The target is a bacterial ABM domain-containing protein.

Target sequence: MQISHDSGLCTVIVTVDGAPEHLAEAAEHASQGLRRFAGFPGFVAGATHRSADGARLVQYLQWRSEADHQACMADPSWAADPSSQRFMAQMQAGEIAVDVRVYTVAAQAEGE

Starting nanobody, numbered sequentially along the chain, as is the target: EVQLVESGGGLVQAGGSLRLSCVASGITLGDGNLAWYRQPPGNERDWVATISGDETEYADSVKGRFTVSRDNAKNTLYLQMNSLEPEDTATYYCWDWQHLIWGQGTLVTVSS

Here is the predicted structure of the unmutated complex.
């Protein structure tokens, strides 16, 4: 996975906040979701990160375009996916709070 | 603030009709993948209907009685419920797959 100012890639970041015990389950669902994303047209790369304090997950996704990300999320198969259903249930129960946003690279640097 | 707010629930006699609304603020629903779910008292949340673009899909238990639609000018998702049965009694929730957000729910009670 590479970060580039001029790549033209669409960056999507999902932030999940919650108590560590709830985030352990959410991390499993995010991992399965990541594997499903990899099966859709336009997915480039992604990774799920855990905060050091255990209270946050961050899923960083790269898509060839925002339209490709939108088409992925529009697929009707998500409603029948058991892992997605559990993730939705955790949100409803207040166990996790989720934020999803689209980003562009504002600045970058590389190490030598 | 990003929210989905449902309305239109209430008490209705069997055979009656209700129209539920889900108004989005802070996001645009557009042609995205949107769904209605319901949670009967003492039970888990069940999928009811999905609309994505112009395509709709329904749970077998509601086919022919319920219609999902959207009005992009009002940023609103609708569920028209006809020929209501006591088994339709539940709290109804809207869900946005693109933004991963639940609505607050609206209670529908169908009396015999």
């Amino acid at each position: 996975m590479q970060i580039s100012h001029d790549s033209g890639l669409c960056t999507v970041i999902v932030t999940v906040d919650g108590a560590p015990e709830h985030l352990a389950e959410a991390a499993e669902h995010a991992s399965q979701g990541l594997r499903r994303f990899a099966g859709f047209p336009g997915f480039v790369a992604g990774a799920t990160h855990r905060s050091a304090d255990g209270a946050r997950l961050v899923q960083y996704l790269q898509w060839r375009s925002e339209a490709d990300h939108q088409a992925c999320m529009a697929d009707p198969s998500w409603a029948a996916d058991p892992s997605s259903q559990r993730f939705m249930a955790q949100m409803q129960a207040g166990e996790i709070a989720v934020d999803v946003r689209v980003y562009t690279v504002a600045a970058q640097a590389e190490g030598e | 603030e990003v929210q989905l707010v449902e309305s239109g629930g209430g008490l209705v006699q069997a055979g009656g009709s209700l129209r539920l609304s889900c108004v989005a603020s802070g996001i645009t629903l557009g042609d995205g993948n949107l769904a209605w779910y319901r949670q009967p008292p003492g039970n888990e949340r069940d999928w009811v209907a999905t609309i994505s673009g112009d395509e709709t899909e329904y749970a077998d238990s509601v086919k022919g009685r319920f219609t999902v639609s959207r009005d992009n000018a009002k940023n609103t998702l609708y569920l028209q419920m006809n020929s209501l049965e006591p088994e339709d009694t539940a709290t109804y929730y809207c869900w946005d797959w693109q933004h991963l957000i639940w609505g607050q729910g609206t209670l529908v009670t169908v009396s015999s």

Every structure and effect described here is a prediction, with no binding measurements behind it.

## Positions 33, 52, 57 and 95

What does N33L+S52V+E57T+W95F do to the nanobody? N33 (CDR1) hydrogen-bonds to the backbone of target M73 and D75, and S52 (CDR2) to that of A74. E57 (CDR2) grazes target P76, and W95 (CDR3) rests on target M88 and M91.

The variant ranks far lower, with no reliable placement on the target. Losing both polar anchors may matter, but the mutations cannot be separated.

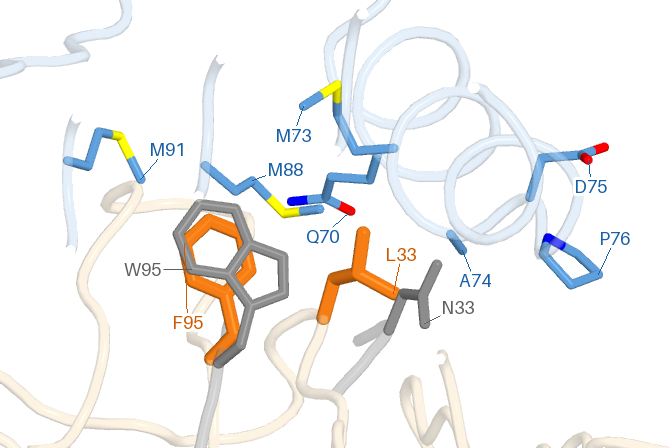
N33L and W95F near target M73, A74, D75, M88 and M91, with old side chains gray, new ones orange and target residues blue. Only one of the repeated predictions is pictured each time, with dashes for its possible hydrogen bonds; the text follows the consensus of the predictions, so the two can differ.

## Position 97

How does W97I fare alone? The CDR3 tryptophan lies against target W78, A79, S84 and M88.

The modelled interaction gets much weaker, and the binding geometry becomes uncertain. Isoleucine is also hydrophobic, so this patch probably needs a broad, flat ring.

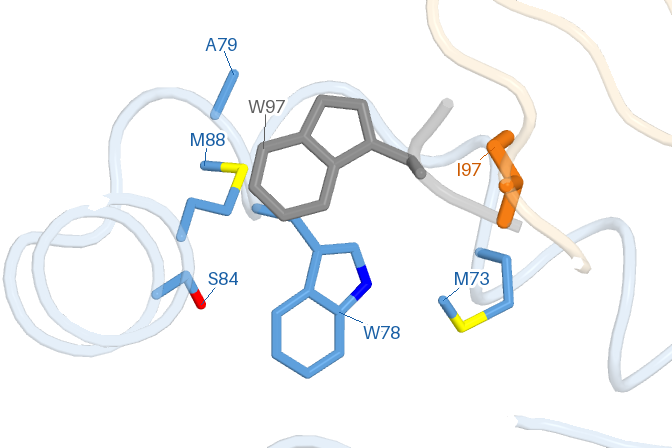
W97I beside target W78, A79, S84 and M88.

## Positions 52, 95, 97 and 101

What about S52T+W95L+W97Y+I101R? S52 bonds to target A74, both tryptophans touch target M88, and I101 (CDR3) brushes target M91.

This variant ranks far lower and has no dependable pose. Replacing both tryptophans may remove too much nonpolar surface.

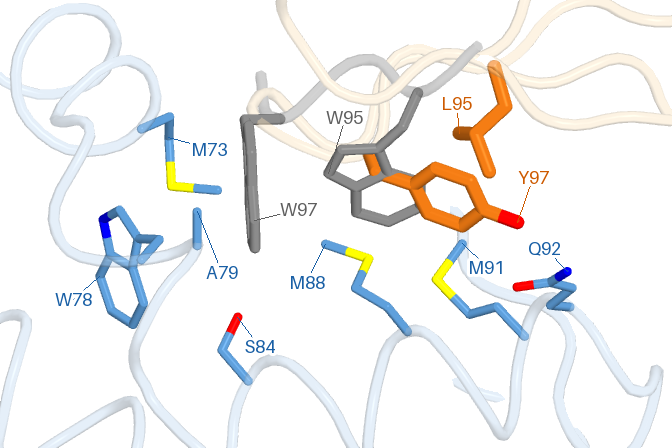
W97Y and W95L near target W78, M88 and M91.

## Position 98

What happens with Q98L? This CDR3 glutamine only skims target Q70, M73 and V100.

The modelled interaction gets stronger, and Q98L enters the parent sequence. Leucine settles against target H69, Q70 and M73, probably covering this helix surface better than a polar amide can.

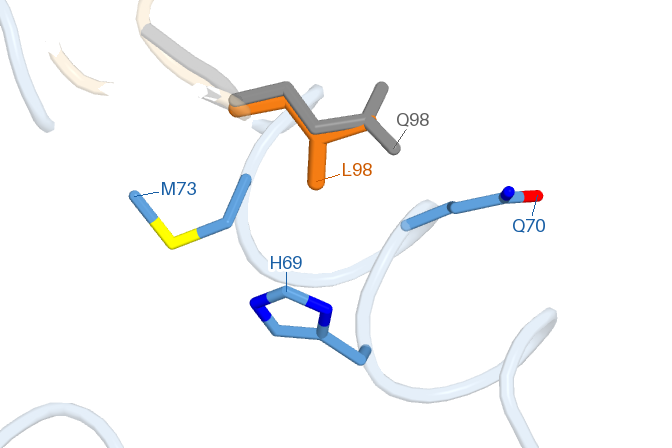
Q98L beside target H69, Q70 and M73.

## Positions 31, 33, 97 and 98

Where does D31N+N33L+W97F+L98Q lead? D31 (CDR1) has no steady partner. N33 meets target A74 and D75, W97 the patch around target W78, and L98 the H69–M73 stretch.

It ranks far below the parent sequence. N31 grazes target A74, L33 rests on A74 and P76, and F97 loses S84, while Q98 keeps only M73. Undoing the helpful leucine probably contributes.

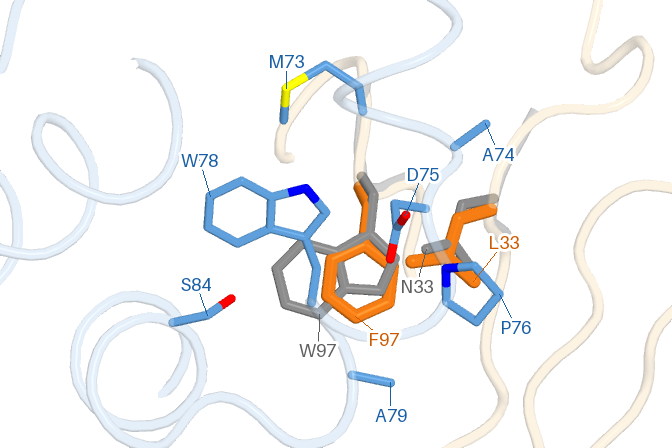
W97F and N33L near target A74, P76, W78 and A79.

## Positions 33, 97, 98 and 100

How does N33I+W97Y+L98G+L100N compare? N33 bonds to target D75, W97 touches target W78, L98 touches target M73, and L100 (CDR3) lies on the target's strand residues V98 and V100.

The ranking drops steeply, and no trustworthy complex emerges. Glycine and asparagine strip hydrophobic surface from CDR3, a plausible cause.

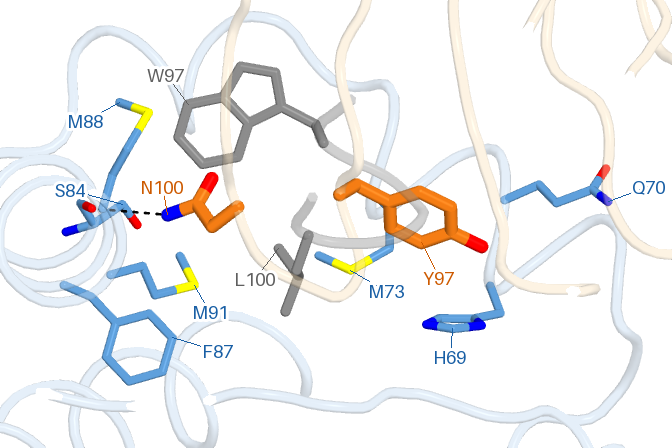
W97Y and L100N near target M73, F87, M88 and M91.

## Positions 33, 56, 97 and 100

What comes of N33L+T56K+W97F+L100M? N33 meets target A74 and D75, W97 the W78 patch, and L100 the target's two valines. T56 (CDR2) has no steady contact.

The variant ranks higher, and all four mutations join the parent sequence. L33 lies on target A74 and P76, F97 on W78, A79 and M88, and M100 on the same valines; K56 stays free. N33L and W97F also appeared in a much weaker variant lacking L98, so their value may depend on the surrounding residues.

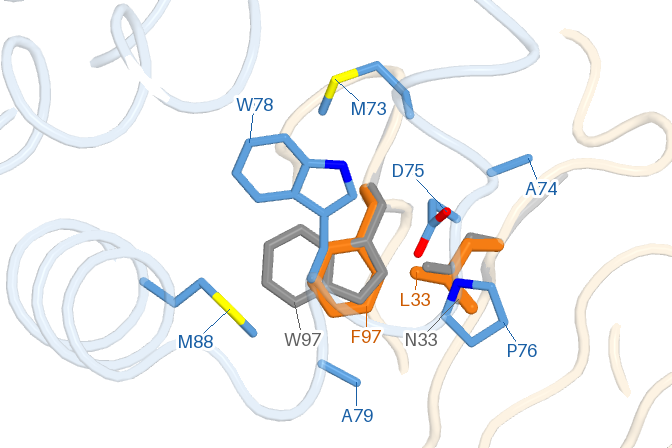
W97F and N33L beside target A74, P76, W78, A79 and M88.

## A ring at position 33

What is the effect of L33F? The leucine sits against target A74 and P76.

The modelled interaction becomes much weaker. Phenylalanine keeps both partners and adds target D75, so lost contacts are no explanation; the rigid ring may fit poorly.

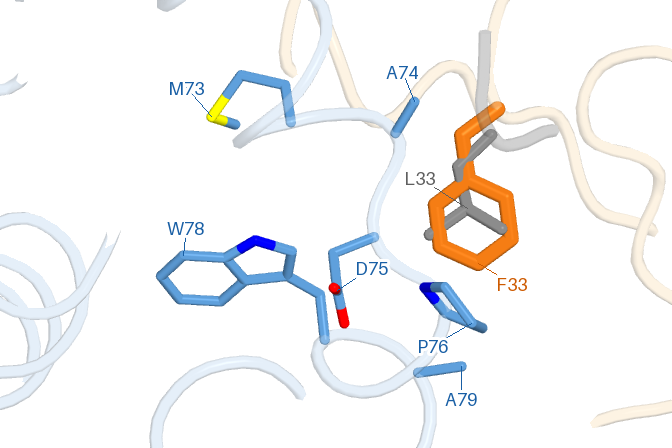
L33F beside target A74, D75 and P76.

## Positions 52 and 100

What does S52E+M100W do? S52 bonds to the backbone of target A74, and M100 covers target V98 and V100.

It ranks far lower, with no convincing placement. Glutamate lacks serine's hydrogen-bond donor and tryptophan may crowd the valines; either could be responsible.

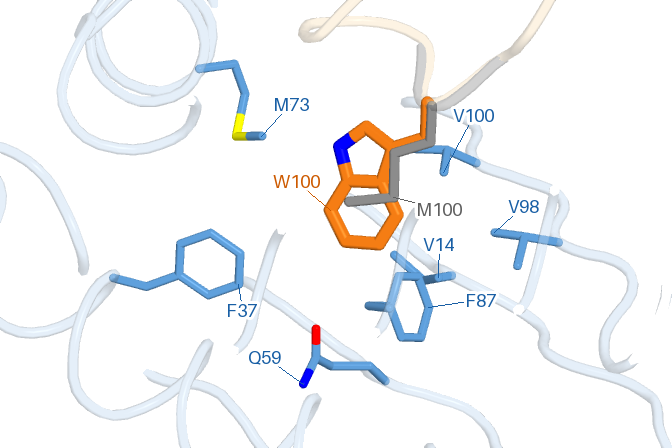
M100W near target V14, F87, V98 and V100.

## An amide at position 33

What if L33N restores the original residue? Leucine makes nonpolar contact with target A74 and P76.

The ranking falls sharply. Asparagine regains its bonds to the backbone of target M73 and D75 but loses P76, while binder W47 meets target A79. In this background, covering the proline seems worth more than those bonds, which must compete with water.

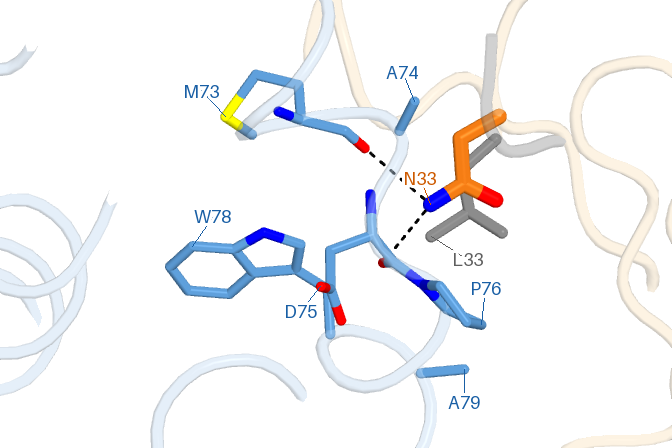
L33N beside target M73, A74, D75 and P76.

## Positions 32, 50, 98 and 100

How does G32Y+T50F+L98G+M100I turn out? G32 (CDR1) grazes target A74, and T50 (CDR2) target A79. L98 rests on target Q70 and M73, and M100 on the valines.

The modelled interaction is much weaker. Y32 reaches target Q70 and M73, F50 covers P76 and A79, and I100 adds M91, but G98 hardly makes contact. Losing the leucine may outweigh the additions.

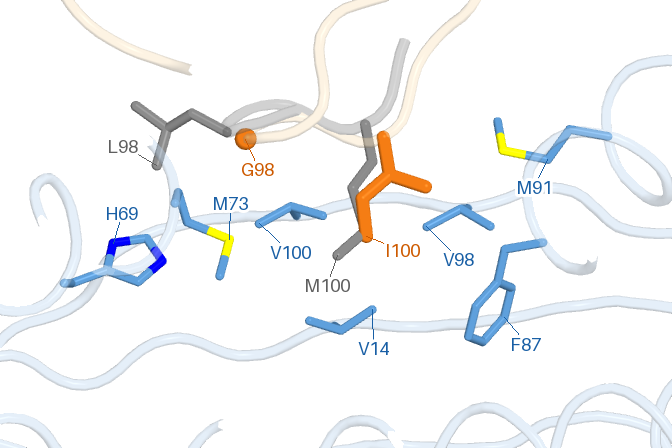
M100I and L98G near target M73, M91, V98 and V100.

## Position 52

What does S52H change? The serine hydrogen-bonds to the backbone of target A74.

This variant ranks far lower. Histidine only brushes A74, and a new bond from binder Y37 to the backbone of target A79 does not compensate. The site appears to suit a small hydroxyl-bearing side chain.

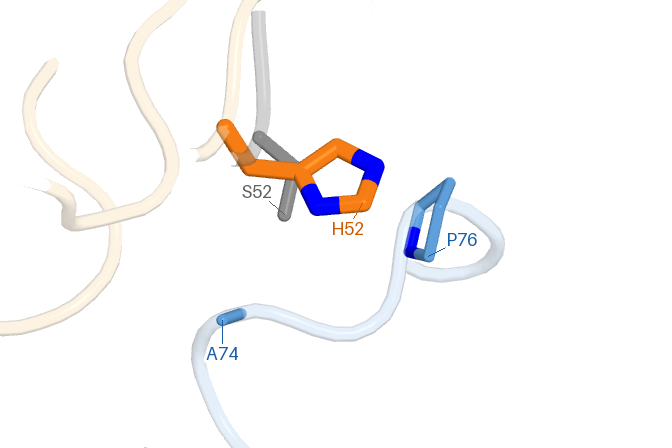
S52H beside target A74 and P76.

## Positions 50 and 95

What follows from T50W+W95Y? T50 scarcely reaches target A79, while W95 lies on target M88 and M91.

The modelled interaction gets stronger, and both mutations pass into the parent sequence. W50 spreads over target P76 and A79, and Y95 keeps both methionines. Aromatic rings stack well on proline, which could explain the gain, though neither mutation is tested alone.

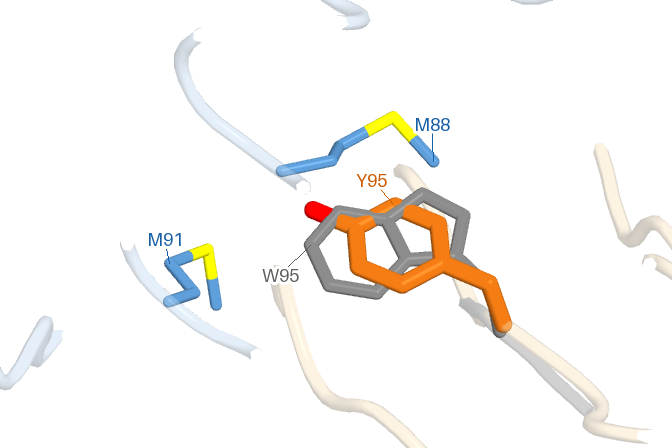
W95Y beside target M88 and M91.

## Positions 50, 97, 98 and 100

How does W50T+F97W+L98P+M100F rank? On the target, W50 covers P76 and A79, F97 the W78 patch, L98 Q70 and M73, and M100 the valines.

It ranks far lower, and its pose is unreliable. Threonine is probably too small to cover P76, and the proline may distort CDR3.

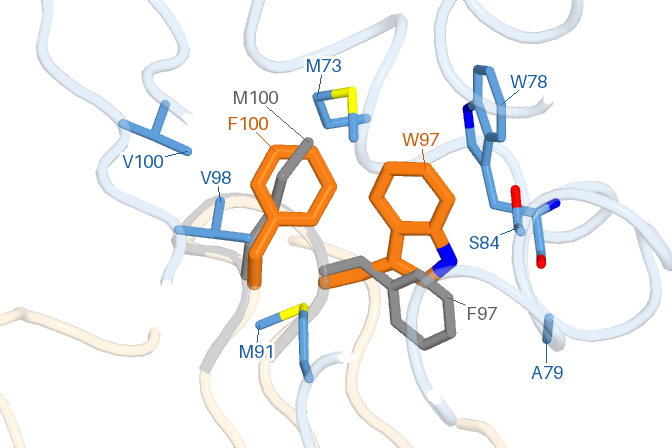
F97W and M100F, laid onto the earlier design's pose, near target W78, M91, V98 and V100.

## Positions 98 and 100

What about L98W+M100I? L98 touches target Q70 and M73, and M100 touches target V98 and V100.

The modelled interaction weakens greatly. W98 adds target H69, I100 adds M91, and binder Y93 meets Q92, but binder Y37 loses its hydrogen bond to target Q85. The new shapes may shift the nanobody; the contacts give no clear cause.

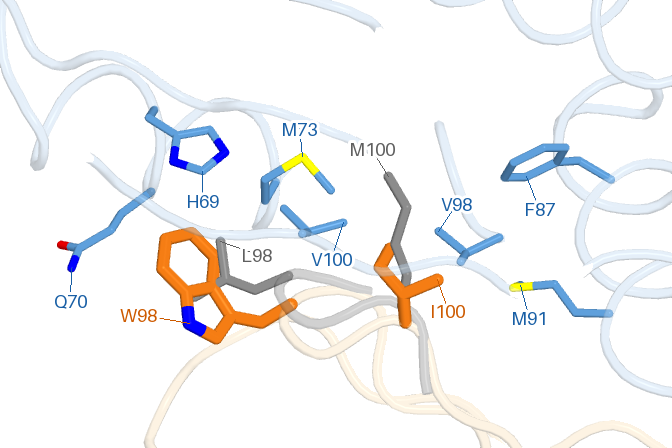
M100I and L98W near target H69, M73, M91 and V100.

## Positions 32, 33, 50 and 95

What does G32R+L33F+W50S+Y95R bring? G32, L33 and W50 line the target's A74–A79 stretch, and Y95 rests on target M88 and M91.

The variant ranks far lower, without a credible pose. L33F already fares poorly alone, and arginine probably suits the methionines badly.

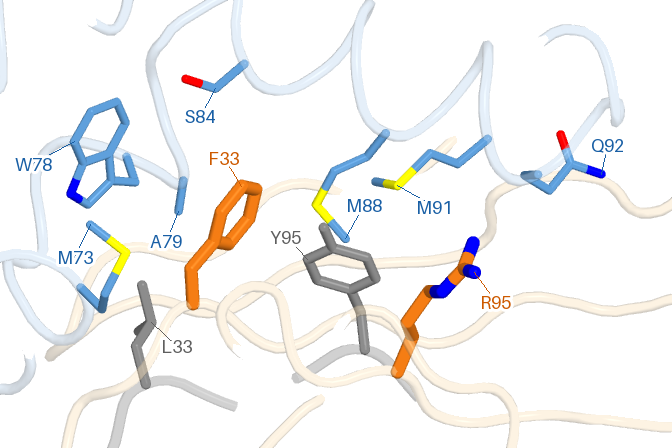
L33F and Y95R near target M73, W78, M88 and M91.

## Positions 33, 50, 95 and 100

Where does L33I+W50E+Y95K+M100G land? L33 and W50 share target P76, Y95 touches the target's M88 and M91, and M100 its valines.

It lands far below the parent sequence, with its placement unresolved. Putting charges against nonpolar patches and removing the side chain at 100 are both likely costs.

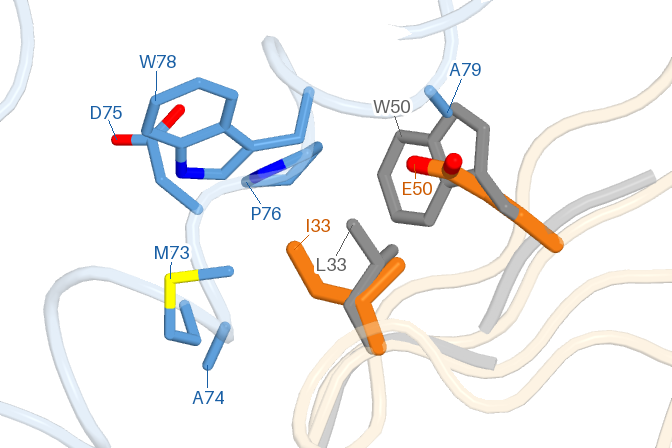
L33I and W50E, laid onto the earlier design's pose, near target A74, P76 and A79.

## Positions 34, 95, 97 and 98

How does L34Y+Y95W+F97W+L98P do? L34 (CDR1) has no steady contact, Y95 and F97 share target M88, and L98 meets target Q70 and M73.

The modelled interaction gets much weaker. Y34 makes no steady contact either, and the tryptophans recover their original partners. Binder R45 packs against target Q92 and binder M100 against F87, but P98 only skims the target and binder Y37 loses target Q85. A poorly seated CDR3 is one possible reason.

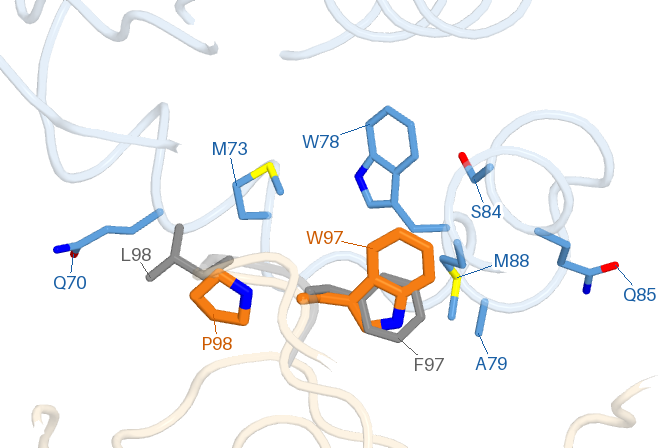
F97W and L98P near target Q70, M73, W78 and M88.

## Positions 32, 33, 52 and 97

What results from G32Y+L33I+S52K+F97S? G32, L33 and S52 gather around target A74, and F97 lies on target W78, A79 and M88.

The variant ranks far lower and adopts a different pose. Y32 grazes target Q70, I33 rests against it, S97 meets M73, and K52 forms a salt bridge with E66. Losing the serine's bond and the aromatic ring may release the earlier arrangement.

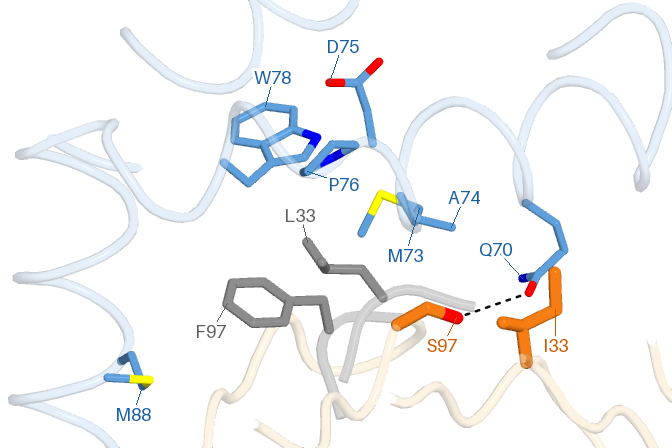
F97S and L33I near target Q70, M73, A74 and W78.

## What does this target want from a binder?

The best design carries N33L+T50W+T56K+W95Y+W97F+Q98L+L100M. It ranks far above the start, with a confidently predicted interface.

Final sequence: EVQLVESGGGLVQAGGSLRLSCVASGITLGDGLLAWYRQPPGNERDWVAWISGDEKEYADSVKGRFTVSRDNAKNTLYLQMNSLEPEDTATYYCYDFLHMIWGQGTLVTVSS

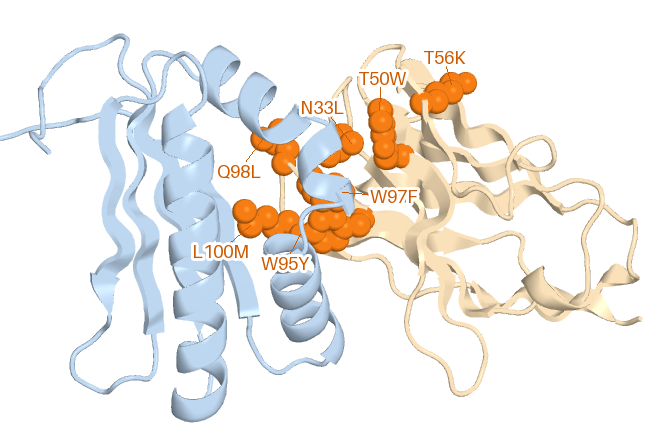
The final complex, with the target pale blue, the binder pale orange and side chains that differ from the start as orange spheres.

The predictions favor a mostly hydrophobic binding face. Leucine at binder position 33 suits target A74 and P76, and leucine at 98 suits Q70 and M73. The best design also puts aromatic rings at 50 (over target P76 and A79), 95 (M88 and M91) and 97 (W78, A79 and M88), and a flexible methionine at 100 over the target's valines, though these arrive only in combinations.

Binder S52 is worth keeping for its bond to the backbone of target A74. The unchanged framework also takes part: binder Y37 bonds to target Q85, R45 to Q85 and Q92, and W102 to the backbone of M88.

The predictions disfavor phenylalanine or asparagine in place of L33, histidine at 52 and isoleucine at 97. Less certainly, they argue against charges at 50 and 95, glycine or proline at 98, and large rings at 98 or 100. Extra contacts alone often fail to raise the ranking, so fit appears to matter more than bulk.